Mutating a minibinder against a Collinsella PTS EIIB domain

The starting design was a 68-residue minibinder that laid two helices against a PTS EIIB type-4 domain-containing protein from Collinsella. Every structure and binding outcome described here was computed, not measured.

Target sequence: MAQPKILLTRIDDRFIYGQDVELWNEAVGSNLVLIVNDEIAADSRQWAPMRVAAPEGVWTRFFSVQKAIDIIHTATPRQLILIMVASPSDALALVKGGVPIAKISIGHMQAGEGKRSATPAVAVDDTDIAAFKELQKLGIELEIRYLPSFAPDSIGNLFN

Starting binder: MLTPEEILRRMLKTLESVKGDIEDLAKAIDEGDEERAENLIESIEEKIEFIQILAGLYFYVKELRRRQ

Here is the predicted structure of the unmutated complex.
């Protein structure tokens, strides 16, 4: 039974606009970025600007969480996938929906009201922490990593 | 701002990607995999639409350059 080739799953609420996206696509060898976010998937006016901002040679598609769950197994062997979500809750929903994710890279989670800074780039609230704990319980490896060339930050920063 | 040259290069890259999708679509049809075929058709349609958008952007950027 063929599995989709999901080379990286990354939490980064900047999506394609993060300065590190090209480096991550190069490091893992992806040619397709799946942006999984219900709001973006519903607003096709955002798609072309994001495709223009994307690295040259890498295609971008926009799915709701449910559509990603429904169709991920239709991916072809030529589709080398980087999944991007904005939150650990959405990553958890993909895992529970049967998307074959083994590891999640945490890159950027925007600061805001009710959030604690776990690293300079990653802020979390109680909902985020609960989702991370559920992901760990399901056997998903978590890594905080800003750039492919950097050593990971301590994962314990999420839970303090 | 994208240059006219960058826009043309992106159009070419997107067209190459359409070719790949069509090759995969042919396989999905041969295998009777209707769901994969439908997803590939959607991918092709999105890429064609993007090429059309890029063509319009090319014209717009060329006109801006002329006005300077």
């Amino acid at each position: 039974m063929a599995q989709p080739k999901i080379l990286l799953t990354r939490i980064d609420d900047r999506f394609i606009y993060g300065q590190d996206v090209e480096l991550w696509n190069e490091a893992v060898g992806s040619n397709l970025v799946l942006i999984v976010n219900d709001e973006i998937a519903a607003d096709s006016r955002q798609w072309a600007p994001m495709r223009v901002a994307a690295p040259e040679g890498v295609w971008t598609r926009f799915f709701s969480v449910q559509k990603a769950i429904d169709i991920i197994h239709t991916a072809t062997p030529r589709q080398l996938i980087l999944i991007m979500v904005a939150s650990p809750s959405d990553a958890l929903a993909l895992v529970k929906g049967g998307v074959p994710i083994a590891k999640i890279s945490i890159g950027h989670m925007q600061a805001g009201e009710g959030k604690r800074s776990a690293t300079p780039a990653v802020a979390v609230d109680d909902t985020d922490i609960a989702a991370f704990k559920e992901l760990q319980k399901l056997g998903i490896e978590l890594e905080i990593r800003y750039l492919p060339s950097f050593a990971p930050d301590s994962i314990g920063n999420l839970f303090n | 701002m994208l240059t006219p040259e960058e826009i043309l290069r992106r159009m070419l890259k997107t067209l190459e990607s359409v070719k790949g999708d069509i090759e995969d679509l042919a396989k999905a049809i041969d295998e009777g995999d209707e769901e994969r075929a439908e997803n590939l058709i959607e991918s092709i349609e999105e890429k064609i639409e993007f090429i059309q958008i890029l063509a319009g952007l090319y014209f717009y950027v060329k006109e801006l350059r002329r006005r300077q």

The binder's first helix reached the target's loops, with Arg9 pairing with target Glu56 and Asp24 with target Arg78. On its second helix, Arg36 held the target backbone at Thr74 and Ala75, while Glu42 and Glu46 faced a basic patch formed by the target's Arg51, Arg61 and Lys67. Binder Phe50 rested against target Ala48, Arg51, Val52 and Trp59. Each mutant was compared with the parent sequence, meaning the best design up to that point.

The first mutant, Gly20Phe + Phe50Ile, had a negative predicted effect. The new Phe20 leaned on the target's Arg78, but Ile50 no longer reached target Val52, and binder Leu2 lost that residue too. Looser packing there may have outweighed the added contact.

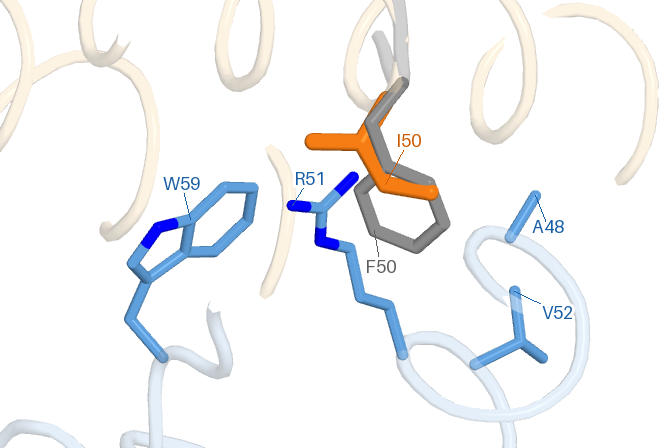
Phe50Ile beside target Ala48, Arg51, Val52 and Trp59, with the old side chain in gray, the new one in orange and target residues in blue. Each close-up shows one of several predicted models, with close polar atoms joined by dashes; the description keeps to bonds found in a majority of the models.

Glu23Ile + Glu35Asn + Glu46Pro was expected to hurt badly, and the binder could not be placed reliably. Glu46 had formed salt bridges with the target's Arg51 and Arg61. Proline removes that charge and tends to disrupt a helix, making it a likely culprit, though Glu23 and Glu35 had also bordered the target.

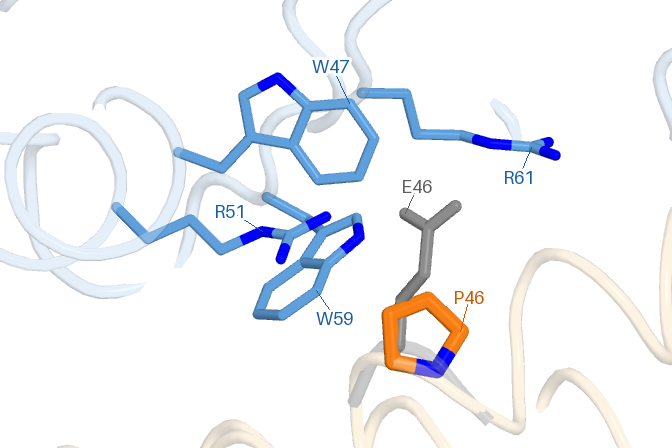
Glu46Pro near target Arg51, Trp59 and Arg61.

For Arg36Met + Leu40Asp, the predicted effect was negative. Met36 still touched the target's Thr74, but it could not donate the hydrogen bonds that arginine had made to the backbone. Asp40 gave up leucine's packing against target Thr76, and binder Asp24 lost its hold on the same threonine.

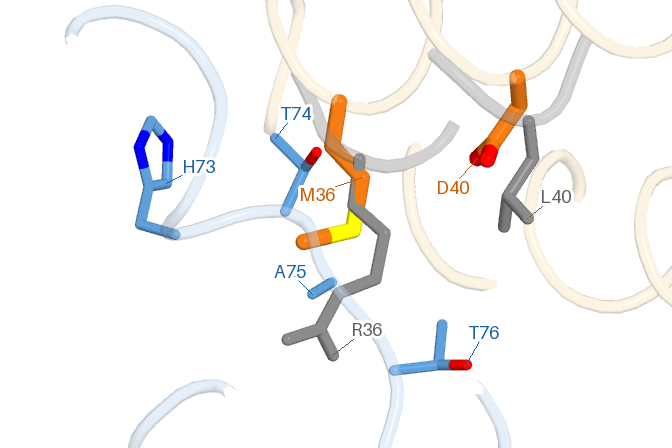
Arg36Met and Leu40Asp beside target Thr74, Ala75 and Thr76.

Phe50Asp + Ile53Arg was expected to hurt. Arg53 stayed against the target's Ala48, as isoleucine had, but Asp50 retained only Trp59 from the patch that phenylalanine had covered. A short, charged side chain probably suited this largely nonpolar surface poorly, even with binder Thr14 now touching Trp59.

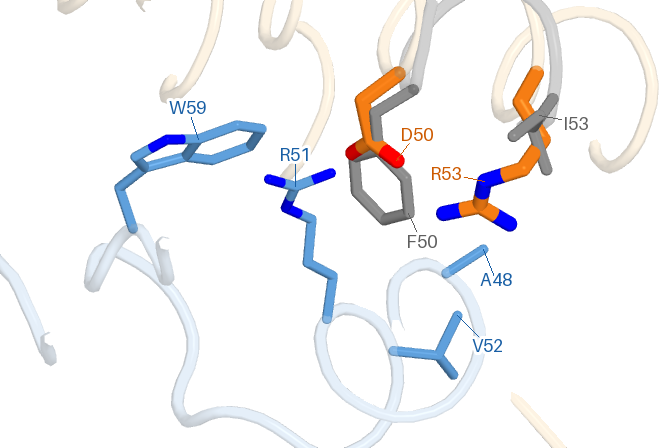
Phe50Asp and Ile53Arg with target Ala48, Arg51, Val52 and Trp59.

With Glu23Asp + Glu46Ala, the predicted effect was strongly negative, and no dependable binding arrangement emerged. Alanine is comfortable in a helix, and position 23 kept its charge, so the simplest inference was that the target's Arg51 and Arg61 needed an acidic partner at binder position 46.

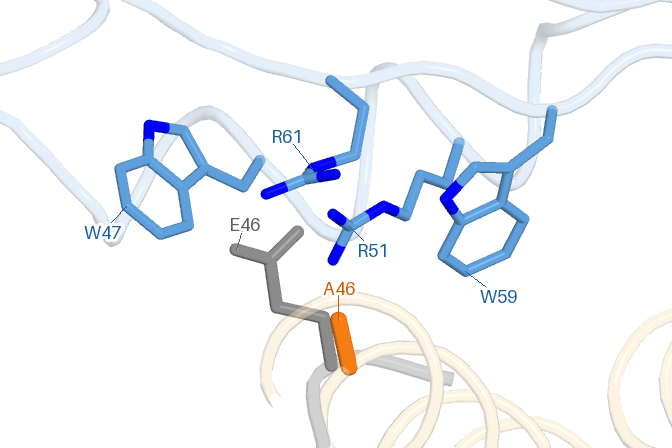
Glu46Ala near target Arg51, Trp59 and Arg61.

Glu34Lys + Glu35Ala was expected to help, and it became the parent sequence. Position 34 made no lasting target contact before or after, and Ala35 only grazed the target's Thr74, where glutamate had packed. Binder Lys13 gained a salt bridge with target Glu56, while binder Asp24 lost its hydrogen bond to Thr76. These contacts did not clearly explain the gain.

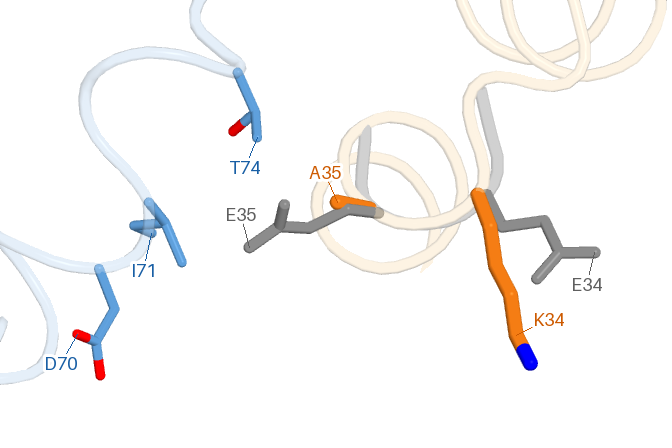
Glu35Ala and Glu34Lys near target Asp70, Ile71 and Thr74.

Asp21Glu + Lys47Met had a positive predicted effect, and both mutations were carried forward. Glu21 merely brushed the target's Gln79. Met47 lay against target Trp59 as lysine had, but its uncharged, flexible chain may have suited the aromatic ring better. The binder's Lys13 lost its salt bridge, while its Glu23 paired with target Arg78, Leu40 settled against Thr76 and Ser43 hydrogen-bonded to Trp59.

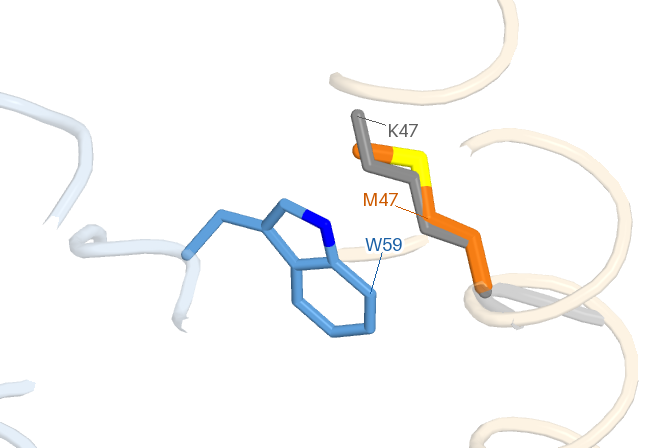
Lys47Met against target Trp59.

The predicted effect of Glu46Asp + Phe50Leu was roughly neutral, so the parent sequence stayed. Asp46 kept the salt bridges to the target's Arg51 and Arg61, supporting the idea that charge mattered more than length here. Leu50 touched only Arg51, giving up Val52 and Trp59. New contacts from binder Thr14 to Trp59 and binder Lys13 to Glu56 may have compensated.

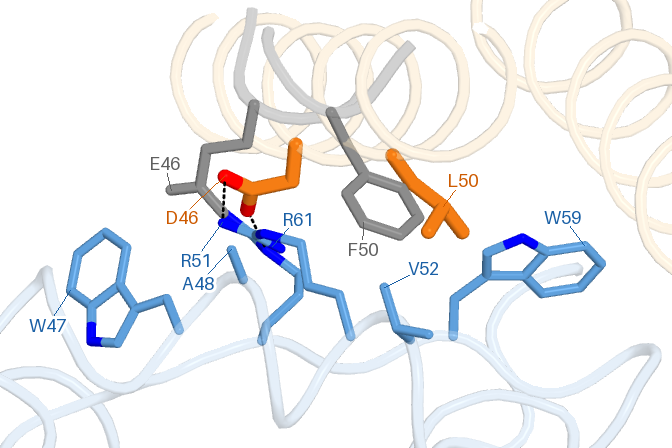
Glu46Asp and Phe50Leu with target Arg51, Val52, Trp59 and Arg61.

Arg9Met + Glu21Arg + Met47Arg was expected to hurt severely, leaving the model without a trustworthy complex. Met9 could not replace arginine's salt bridge to the target's Glu56. The new arginines also put positive charge near a surface already rich in it, so repulsion may have contributed.

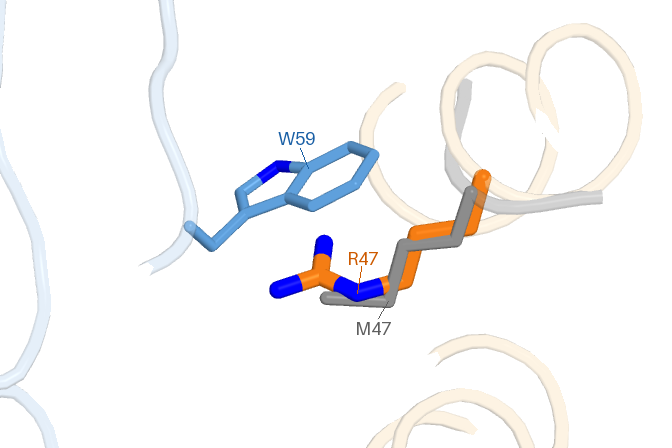
Met47Arg near target Trp59.

Gly20Ser + Glu21Leu + Ser43Thr carried a large negative predicted effect. Ser20 skimmed the target's Arg78 just as glycine had, and Leu21 lost the faint contact with Gln79. Thr43 still lay against target Arg61, but its hydrogen bond moved from Trp59 to that arginine. Such modest shifts did not account for so large a drop.

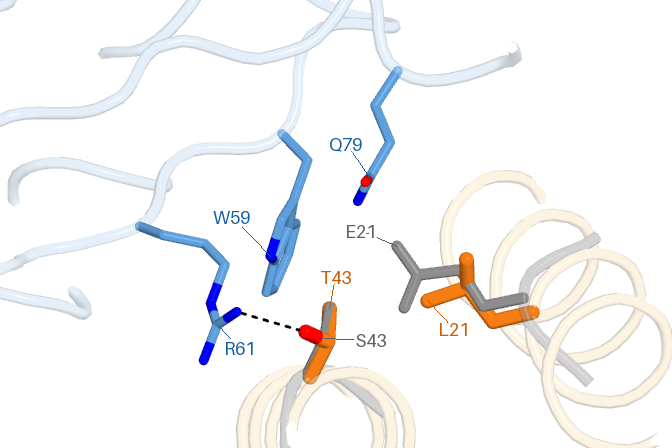
Ser43Thr and Glu21Leu near target Trp59, Arg61 and Gln79.

Glu23Leu + Arg36Glu was expected to hurt a great deal. Leu23 could not maintain the salt bridge to the target's Arg78. Glu36 remained against target Thr74 and Thr76 but lost the backbone hydrogen bonds, as expected when a donor facing carbonyl oxygens is replaced by an acceptor. Either loss could have driven the result.

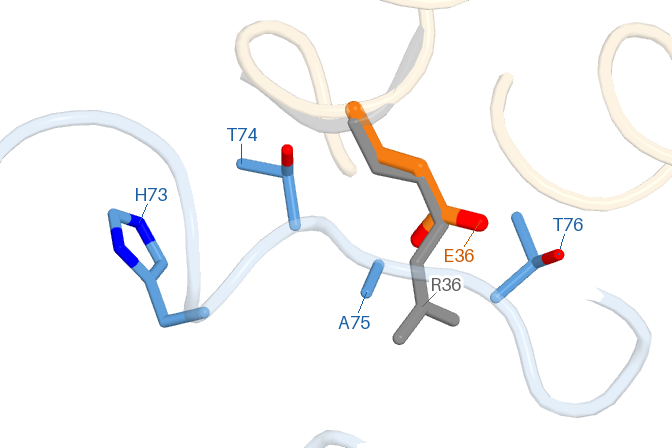
Arg36Glu beside target Thr74, Ala75 and Thr76.

For Arg10Lys + Ser17Ala + Ile22Ala, the predicted effect was positive, making this the new parent sequence. Lys10 preserved arginine's hydrogen bonds to the target backbone at Val52 and Ala54 and added packing against Val52. Neither alanine had a persistent target contact, but both may have helped the first helix settle. The binder's Lys13 now met target Gly57, and its Gly20 backbone hydrogen-bonded to Arg78.

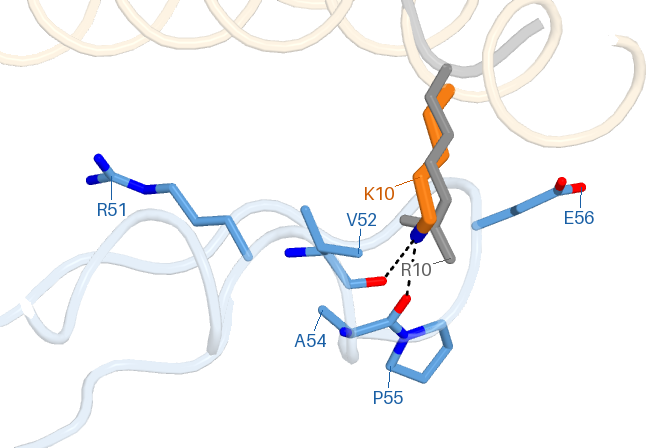
Arg10Lys beside target Val52, Ala54 and Glu56.

Arg36Ile + Met47Tyr was expected to hurt. Like methionine and glutamate before it, Ile36 touched the target's Thr74 without bonding to the backbone. Tyr47 stayed against target Trp59, but binder Ser43 lost its hydrogen bond to that ring, perhaps because the bulkier neighbor shifted the fit.

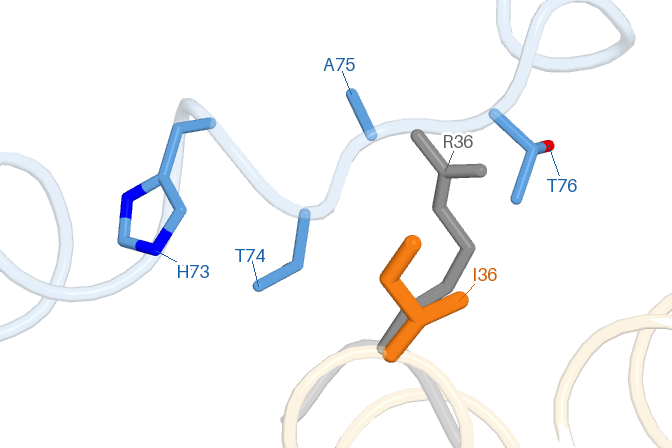
Arg36Ile beside target Thr74, Ala75 and Thr76.

The mutant Lys10Arg + Lys13Leu + Leu40Asn had a negative predicted effect. The restored Arg10 bonded to the target backbone, now including Arg51, but gave up packing on Val52, and Leu13 moved from target Gly57 to Glu56. Asn40, like aspartate earlier, lost touch with target Thr76, suggesting that a short polar side chain could not stand in for leucine.

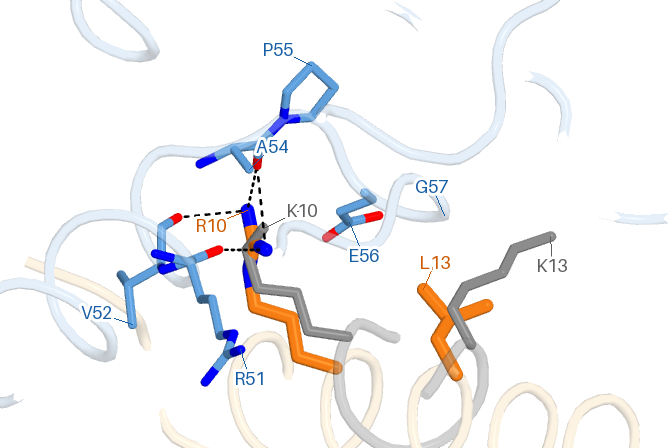
Lys10Arg and Lys13Leu along target Val52, Ala54, Glu56 and Gly57.

Arg9Lys + Met47Leu was expected to hurt. Lys9 kept the positive charge and still touched the target's Glu56, yet the salt bridge disappeared, possibly for lack of arginine's reach. Leu47 remained against target Trp59, while binder Ser43 and Glu46 both lost contact with it. These chemically conservative swaps still appeared to loosen the interface.

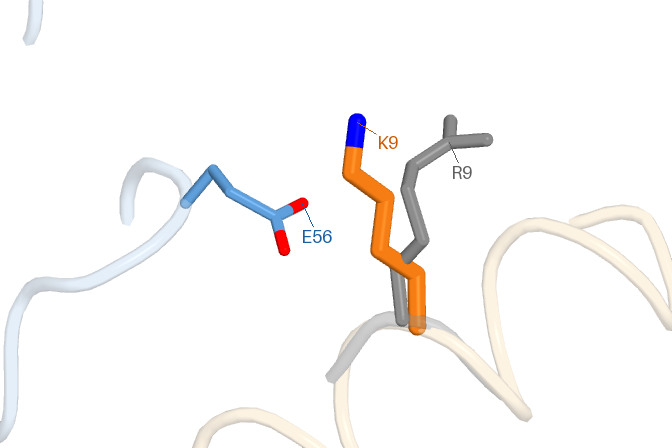
Arg9Lys beside target Glu56.

With Arg9Ile + Phe50Glu, the predicted effect was sharply negative. Ile9 hardly reached the target's Glu56 and had no charge to pair with it. Glu50 stayed near target Arg51 and Trp59 but lost Val52 and formed no salt bridge, so it probably paid for placing a charge there with little in return.

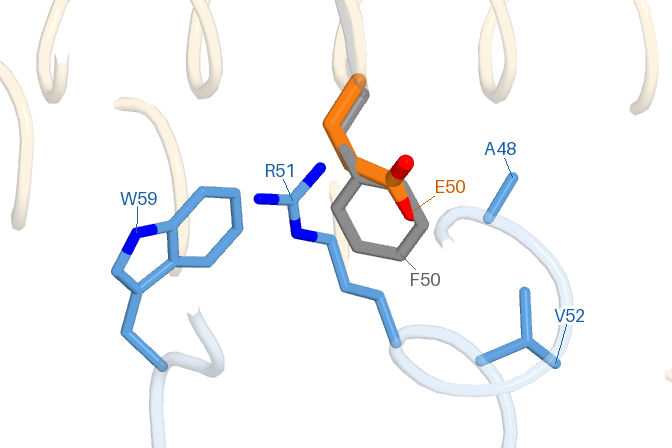
Phe50Glu with target Arg51, Val52 and Trp59.

Ser43Leu + Met47Arg was expected to hurt. Leu43 lay against the target's Trp59 and Arg61 but lacked serine's hydroxyl for hydrogen bonding. Arg47 kept contact with Trp59 while bringing charge back to that spot. Farther away, binder Lys10 lost its packing on target Val52 and its bond to Ala54, hinting that the whole binder had shifted.

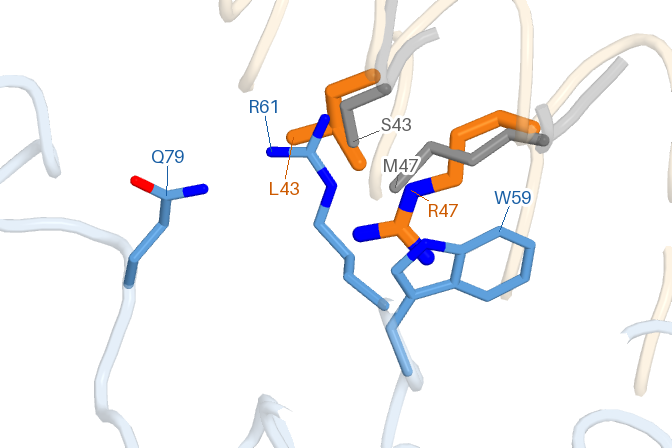
Ser43Leu and Met47Arg near target Trp59 and Arg61.

The best design overall combined Arg10Lys + Ser17Ala + Asp21Glu + Ile22Ala + Glu34Lys + Glu35Ala + Lys47Met. It was predicted to bind far better than the start, with a confidently modelled interface. Because the mutations arrived in groups, none could be credited alone.

Final binder: MLTPEEILRKMLKTLEAVKGEAEDLAKAIDEGDKARAENLIESIEEMIEFIQILAGLYFYVKELRRRQ

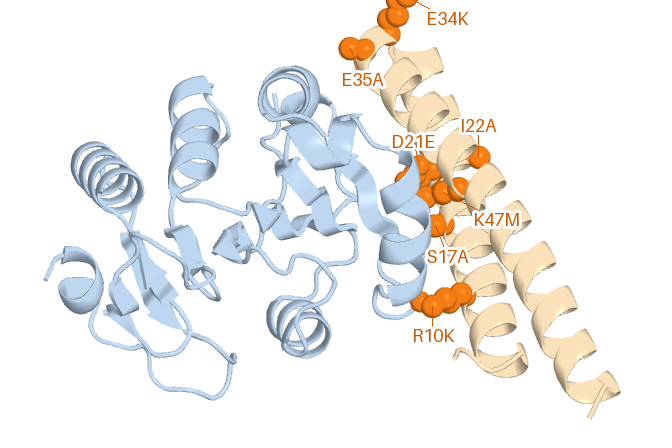
The final complex, with the target in pale blue, the binder in pale orange and side chains that differ from the start as orange spheres.

The predictions favored a binder that answered this target's charges closely. That meant acids at binder positions 42 and 46 for the patch of Arg51, Arg61 and Lys67, acids at 23 and 24 for Arg78, and arginine at 9 for Glu56. They also favored hydrogen-bond donors for the target's exposed backbone, with binder Lys10 at Val52 and Ala54 and binder Arg36 at Thr74 and Ala75. Binder Asn39 added bonds to target Arg61 and Thr74.

Around the target's Trp59, the preferred binder residues were a small hydrogen-bonding serine at 43, methionine at 47 and phenylalanine at 50, though leucine at 50 was tolerated alongside Asp46. Leucine at 40 covered target Thr76. The changes to avoid, judging from these combined mutations, were removing the acid at 46, replacing the arginines at 9 or 36, putting a short polar residue at 40, and placing arginine at 47 or an acid at 50.